# Minibinder edits against a bacterial helix-turn-helix transcriptional regulator

Target sequence: MRWRQIDTMNCSVARTLSVVGDRWTLLIIRDVLLGIRRFDAIQQDLQLTPHRLSDRLRKLVRDGVLRRVVYEKHPRRFEYRLTEKGFDLYPLIATMTEWGDRWMAGRAGVPVELVHQPCGHTIKPKLICPSCELKIDAREMSARPGPALRGRSMPGHETASRRGKVARTTEKTA

Starting binder: QRFSREELREILAQAEAAYARKGEKGFVRFLAARLNLPEQDAEDLFWLWEILRNYGYSSYVEDVVDAIEDRTQ

Computed backbone of the complex, before any changes:
Amino acid sequence: MRWRQIDTMNCSVARTLSVVGDRWTLLIIRDVLLGIRRFDAIQQDLQLTPHRLSDRLRKLVRDGVLRRVVYEKHPRRFEYRLTEKGFDLYPLIATMTEWGDRWMAGRAGVPVELVHQPCGHTIKPKLICPSCELKIDAREMSARPGPALRGRSMPGHETASRRGKVARTTEKTA
Amino acid sequence: QRFSREELREILAQAEAAYARKGEKGFVRFLAARLNLPEQDAEDLFWLWEILRNYGYSSYVEDVVDAIEDRTQ
Repeated sequence: MRWRQIDTMNCSVARTLSVVGDRWTLLIIRDVLLGIRRFDAIQQDLQLTPHRLSDRLRKLVRDGVLRRVVYEKHPRRFEYRLTEKGFDLYPLIATMTEWGDRWMAGRAGVPVELVHQPCGHTIKPKLICPSCELKIDAREMSARPGPALRGRSMPGHETASRRGKVARTTEKTA
Repeated sequence: QRFSREELREILAQAEAAYARKGEKGFVRFLAARLNLPEQDAEDLFWLWEILRNYGYSSYVEDVVDAIEDRTQ
């Protein structure tokens, strides 16, 4: 997909991809969530070249997803901790894991089970409607322009707002 | 200007001497000026150099030279 600049598109998915759209970035965030927080440990787990890992970590710090913390002073050594913005990516990773488990797991079963600490249960994350608590199904959703697009057309959405239906005439892809 | 790998090792050693005298700013300004790099690229190279040297990567010189080549050549 060609976009003029991913981070300037008026689309929240595209803006998110400017942060996590590299194939290694979500794996780095997953490692930090699992407590693999030091440069050499992440490098060994993911087997990136040191240069490529360093660039991604620095970008994640600049993007406010990670913060770098000195844990040793002589010499200075660093670990990476999630910010609030970084922790808010957990649902994305958890949902990605469930999809991969469902469609791509091998004969040995799922690689990792997600345990909800407050109740102790092994879970599979779901998206639910906060108003009625039904599971969200893509076939039962519609979209309409939000405040950021007031007075502007989205591909295929210019007539959807009156009845909650999406007028699906065309969808432009970049 | 293209540099040989040996020249880049010597340039990195000079950046390290600048670090010893003036810290991060010395390293970054020397490398940016010597290699005609944007300051942000020299900062990224300092970040890499500091991490690899401090973690004791035996290949840190070659890893940093690789990163310089990616930005200049």

Every structure described here, and every gain, loss or lack of effect, is a computed estimate rather than a measurement.

## E43N + L48F

The mutant E43N + L48F was predicted to be deleterious relative to the starting baseline and was discarded. In the binder's third helix, Glu43 had formed a salt bridge with target Arg58, while Leu48 lay against target His51 and Ser54. The mutant could not be placed reliably, so its contacts were unknown. A shorter, neutral asparagine may have lost hold of the arginine, or phenylalanine may have crowded the target helix.

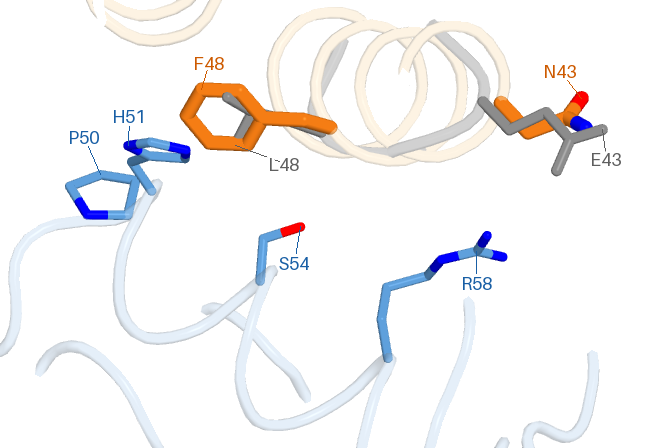
Close-up of L48F + E43N with target Pro50, His51, Ser54 and Arg58, showing old side chains in gray, new ones in orange and target residues in blue. In every panel, a dashed line is a polar contact in that particular model; the description keeps to bonds found in a majority of the models.

## Y57E + A67S + R71M

Predicted affinity was much lower for Y57E + A67S + R71M, and the baseline stood. Binder Tyr57, in the loop after the third helix, had rested on target Phe39 and Pro50. In the binder's fourth helix, Ala67 had touched target His51 and Arg71 had paired with target Asp55. No dependable binding mode emerged. Putting a carboxylate by a nonpolar patch and removing a salt bridge were both plausible costs, but the edits were not separated.

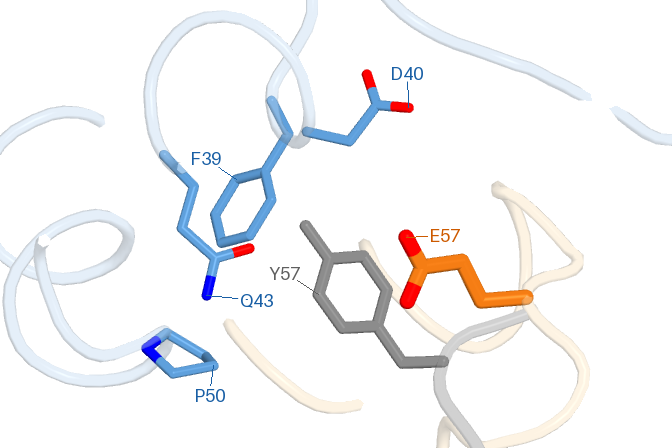
Close-up of Y57E with target Phe39, Asp40, Gln43 and Pro50.

## L52K

L52K was predicted to destabilize the complex severely and was dropped. Leu52, in the binder's third helix, had nestled against target Phe39 and Pro50, and with lysine there the binder's placement became uncertain. This lone edit suggested that the patch needed a hydrophobic partner, probably because burying a charge there carries a heavy desolvation cost.

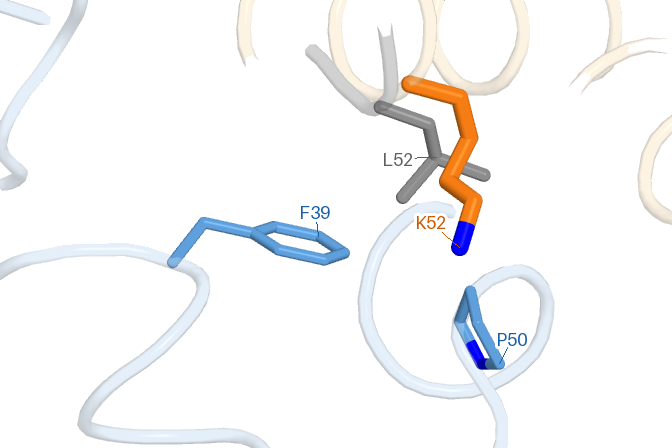
Close-up of L52K with target Phe39 and Pro50.

## E43H + N54Q

E43H + N54Q was expected to be a far weaker binder and was set aside. Besides replacing the acidic partner of target Arg58, it lengthened Asn54, near the end of the binder's third helix. That asparagine had fitted against target Pro75 and Arg76, hydrogen bonding to the Arg76 backbone and, through its own backbone, to target Arg77. The mutant had no trustworthy docked structure. Glutamine's extra methylene may have misplaced the amide, though histidine could also have been responsible.

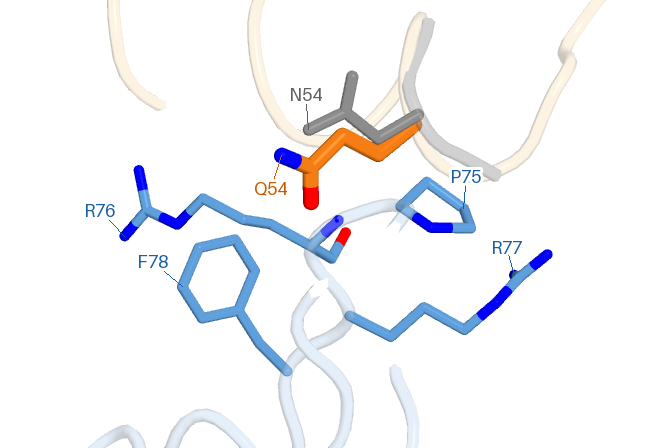
Close-up of N54Q with target Pro75, Arg76, Arg77 and Phe78.

## A13R

A13R was predicted to be neutral and was not kept. Neither alanine nor arginine at this site in the binder's first helix made lasting contact with the target, which probably explained why the added bulk and charge were tolerated.

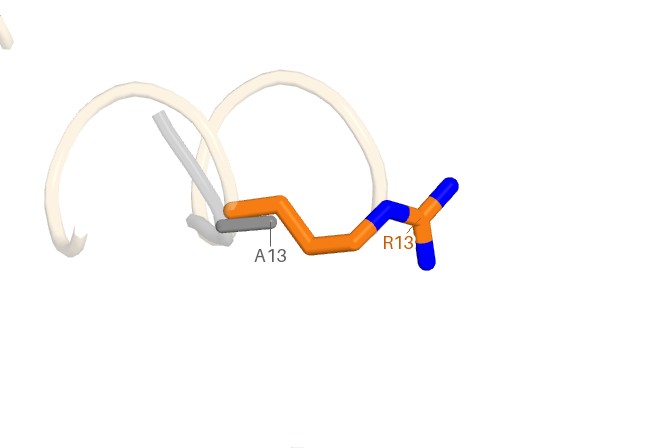
Close-up of A13R, with no target residue near enough to be drawn.

## Q40Y + W47L + E50Y

Q40Y + W47L + E50Y was computed to be highly unfavorable, leaving the baseline unchanged. All three sites lay in the binder's third helix. Gln40 had only grazed target Arg62, but Trp47 had covered target Arg58, Val61 and Arg68, and Glu50 had paired with target Arg76 while leaning on target Phe78. The mutant's position could not be established. Losing both a broad aromatic face and an acid on this arginine-rich surface was a likely cause, although no edit could be singled out.

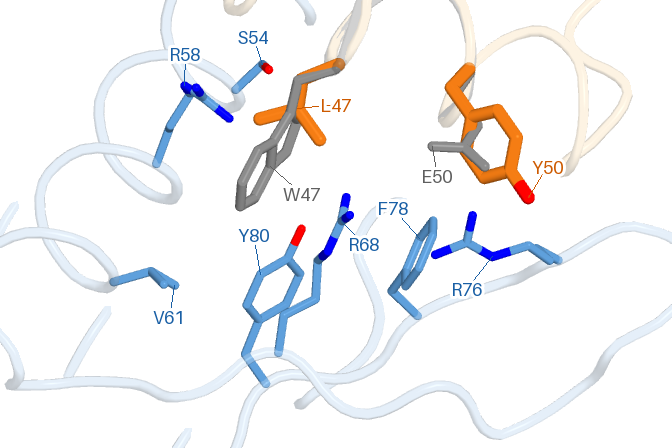
Close-up of W47L + E50Y, laid onto the baseline's pose, with target Ser54, Arg58, Val61, Arg68, Arg76, Phe78 and Tyr80.

## R29E

Predicted affinity was essentially unchanged by R29E, so the baseline retained arginine. This position in the binder's second helix had no persistent target contact with either charge, and making the binder more acidic here brought no evident benefit.

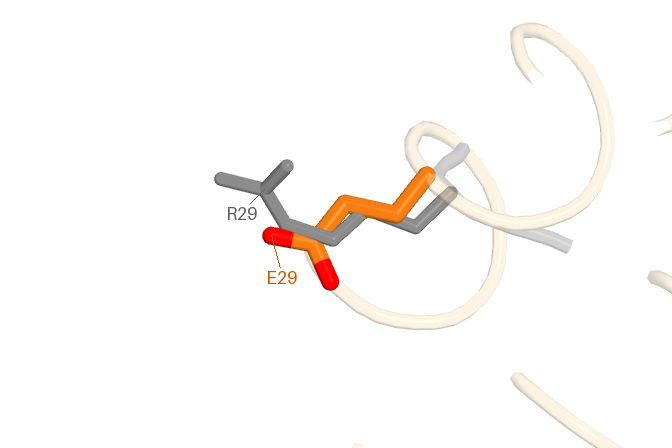
Close-up of R29E, with no target residue within drawing range.

## R53Y

R53Y was computed to be favorable and became the baseline. Although position 53 sat in the binder's third helix, neither side chain engaged the target steadily, and nearby binder Tyr55 lost its contact with target Phe39. The contacts did not explain the gain. Removing a positive charge from a helix facing target arginines may have helped.

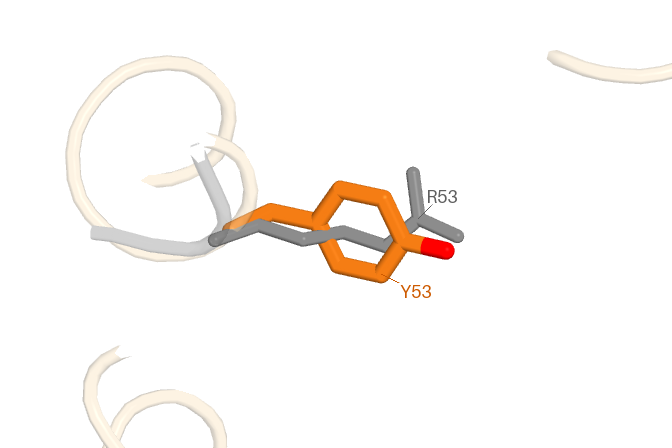
Close-up of R53Y, with no target residue close enough to appear.

## Q40E + A67G

Q40E + A67G was predicted to stabilize the complex, and both edits were carried forward. Where binder Gln40 had merely brushed target Arg62, glutamate formed a salt bridge. Binder Gly67 touched target His51 more lightly than alanine had, while binder Asp66 settled against that histidine and binder Tyr55 regained target Phe39. The new ion pair offered the simplest explanation, but its contribution was not isolated from glycine's.

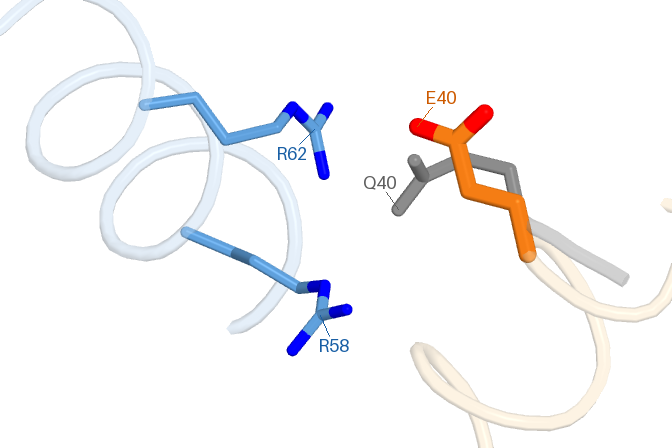
Close-up of Q40E with target Arg58 and Arg62.

## Y55D

Predicted affinity was much higher with Y55D, which entered the baseline. At the end of the binder's third helix, Tyr55 had lain against target Phe39, Asp40 and Arg77 and hydrogen bonded to the backbone of target Phe78. Aspartate exchanged all of this for a salt bridge with Arg77. Elsewhere, binder Asp70 came close to the like-charged target Asp55. The large gain despite these apparent costs suggested that charge complementarity at Arg77 was worth more than the tyrosine's packing.

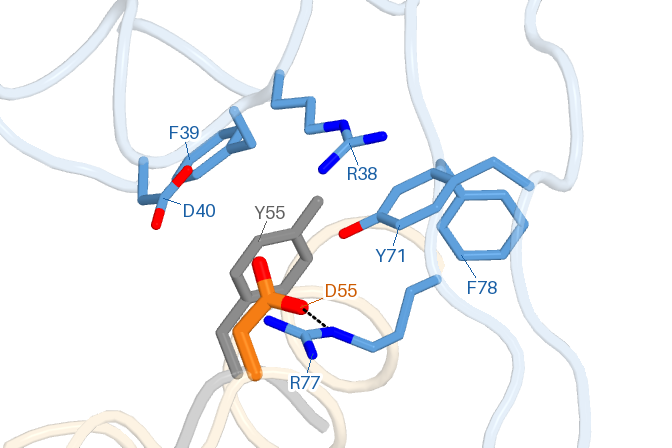
Close-up of Y55D with target Arg38, Phe39, Asp40, Tyr71, Arg77 and Phe78.

## S4T + W47F + R71K

S4T + W47F + R71K was predicted to be beneficial and was adopted as the baseline. Binder position 4, in a loop, stayed clear of the interface, and binder Lys71 preserved arginine's salt bridge with target Asp55. Binder Phe47 kept tryptophan's contacts with target Arg58 and Arg68, gave up Val61, and reached Ser54, Leu57 and Tyr80.

The backbones of binder Glu40 and Leu48 also gained hydrogen bonds to target Arg58 and Ser54, respectively, and binder Glu50 added a salt bridge with target Arg68. The smaller ring may have let the helix seat more closely, though W47F was never tested alone.

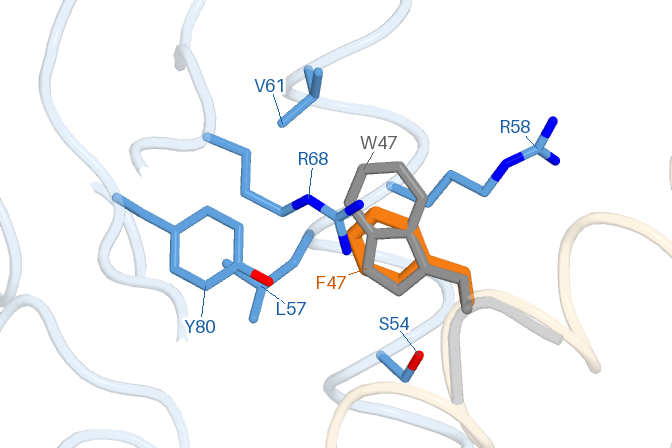
Close-up of W47F with target Ser54, Leu57, Arg58, Val61, Arg68 and Tyr80.

## E43D + D66G + D70S

E43D + D66G + D70S was computed to be strongly unfavorable and was rejected. Binder Asp43 kept the charge but scarcely reached target Arg58, losing the salt bridge. In the binder's fourth helix, position 66 only skimmed target His51 before and after, while Ser70 gave up most of aspartate's contact with it. The backbone hydrogen bonds from binder Glu40 and Leu48 also disappeared. Any relief from removing binder Asp70's charge near target Asp55 was apparently outweighed, perhaps by these losses or by glycine loosening the helix.

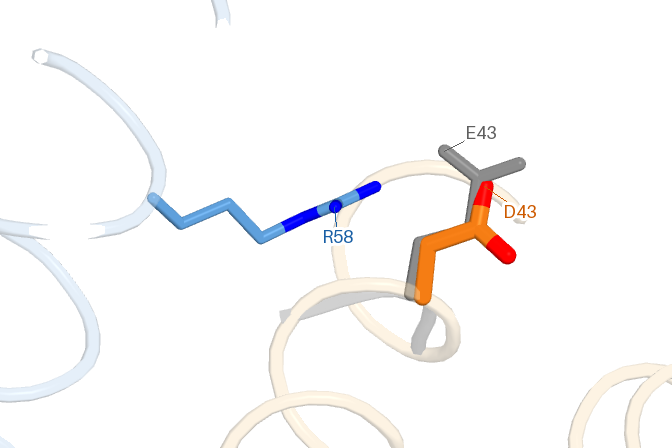
Close-up of E43D with target Arg58.

## K25E

K25E was expected to bind about as well as the baseline and was not retained. Like R29E, it reversed a charge in the binder's second helix where neither residue had a stable target contact.

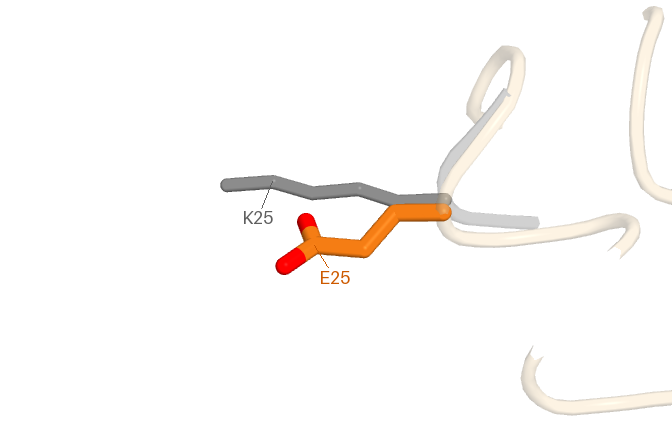
Close-up of K25E, with no target residue near enough to be shown.

## N54E

N54E was predicted to be highly deleterious, so asparagine stayed. Binder Glu54 lay against target Phe78, abandoning asparagine's contact with target Pro75 and its hydrogen bond to the target Arg76 backbone. Binder Phe47 also lost touch with target Ser54. Together with the earlier mutant containing N54Q, this suggested that the loop needed a short amide, and that nearby arginines were not enough to make an acid suitable.

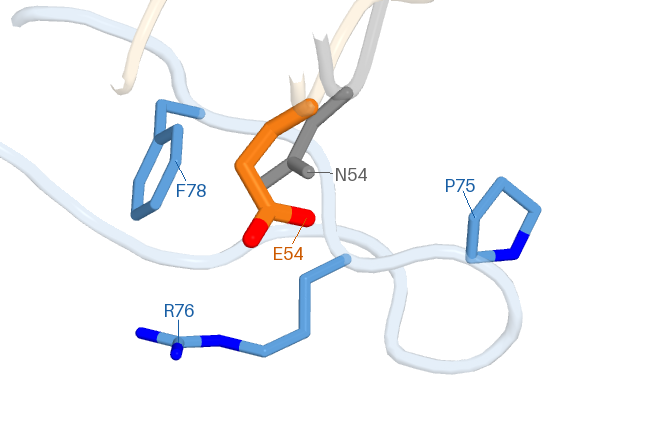
Close-up of N54E with target Pro75, Arg76 and Phe78.

## E43Q

E43Q was computed to be neutral, and the baseline kept glutamate. Binder Gln43 replaced the salt bridge to target Arg58 with a hydrogen bond, while binder Tyr57 lost contact with target Asp40. Charge at position 43 therefore seemed dispensable if a polar group could still reach the arginine. The mutants with asparagine, histidine or aspartate here fitted that reading, though each carried other edits.

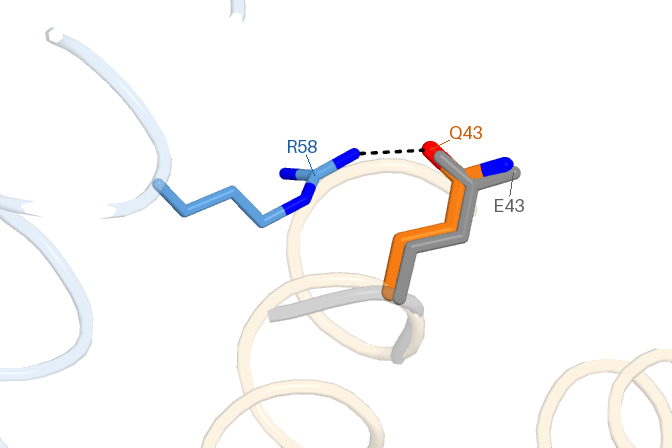
Close-up of E43Q with target Arg58.

## The final design and what the target wants

The best design combined S4T + Q40E + W47F + R53Y + Y55D + A67G + R71K. It had a confidently modelled interface and was expected to be a far stronger binder than the starting design.

Final binder: QRFTREELREILAQAEAAYARKGEKGFVRFLAARLNLPEEDAEDLFFLWEILYNDGYSSYVEDVVDGIEDKTQ

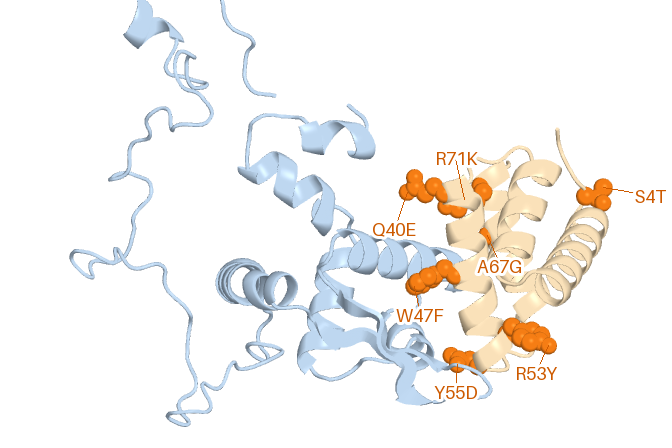
The whole final complex, with the target in pale blue, the binder in pale orange and side chains that differ from the start as orange spheres.

The predictions favored a third helix that met the target's arginines with well-placed acids: binder Asp55 for Arg77, Glu40 for Arg62, Glu50 for Arg68 and Arg76, and Glu43 and Asp44 for Arg58. Asp55 had the clearest support, and glutamine served about equally well at position 43.

The favored nonpolar core placed binder Phe47 against target Leu57 and Tyr80, Leu48 against target Pro50, His51 and Ser54, and Ile51, Leu52 and Tyr57 around target Phe39. Binder Asn54 supplied a short amide for the target Arg76 backbone. From the fourth helix, binder Asp63 and Asp70 met target Pro50 and His51, and Lys71 offered target Asp55 a positive charge.

The predictions argued most directly against lysine at binder position 52 and glutamate at 54. Shortening residue 43, or losing the aromatic ring at 47 or 57, also looked risky, but only on evidence from combined edits. Charge changes at 13, 25 and 29 made little difference, whereas tyrosine was favored over arginine at 53 despite having no steady target contact.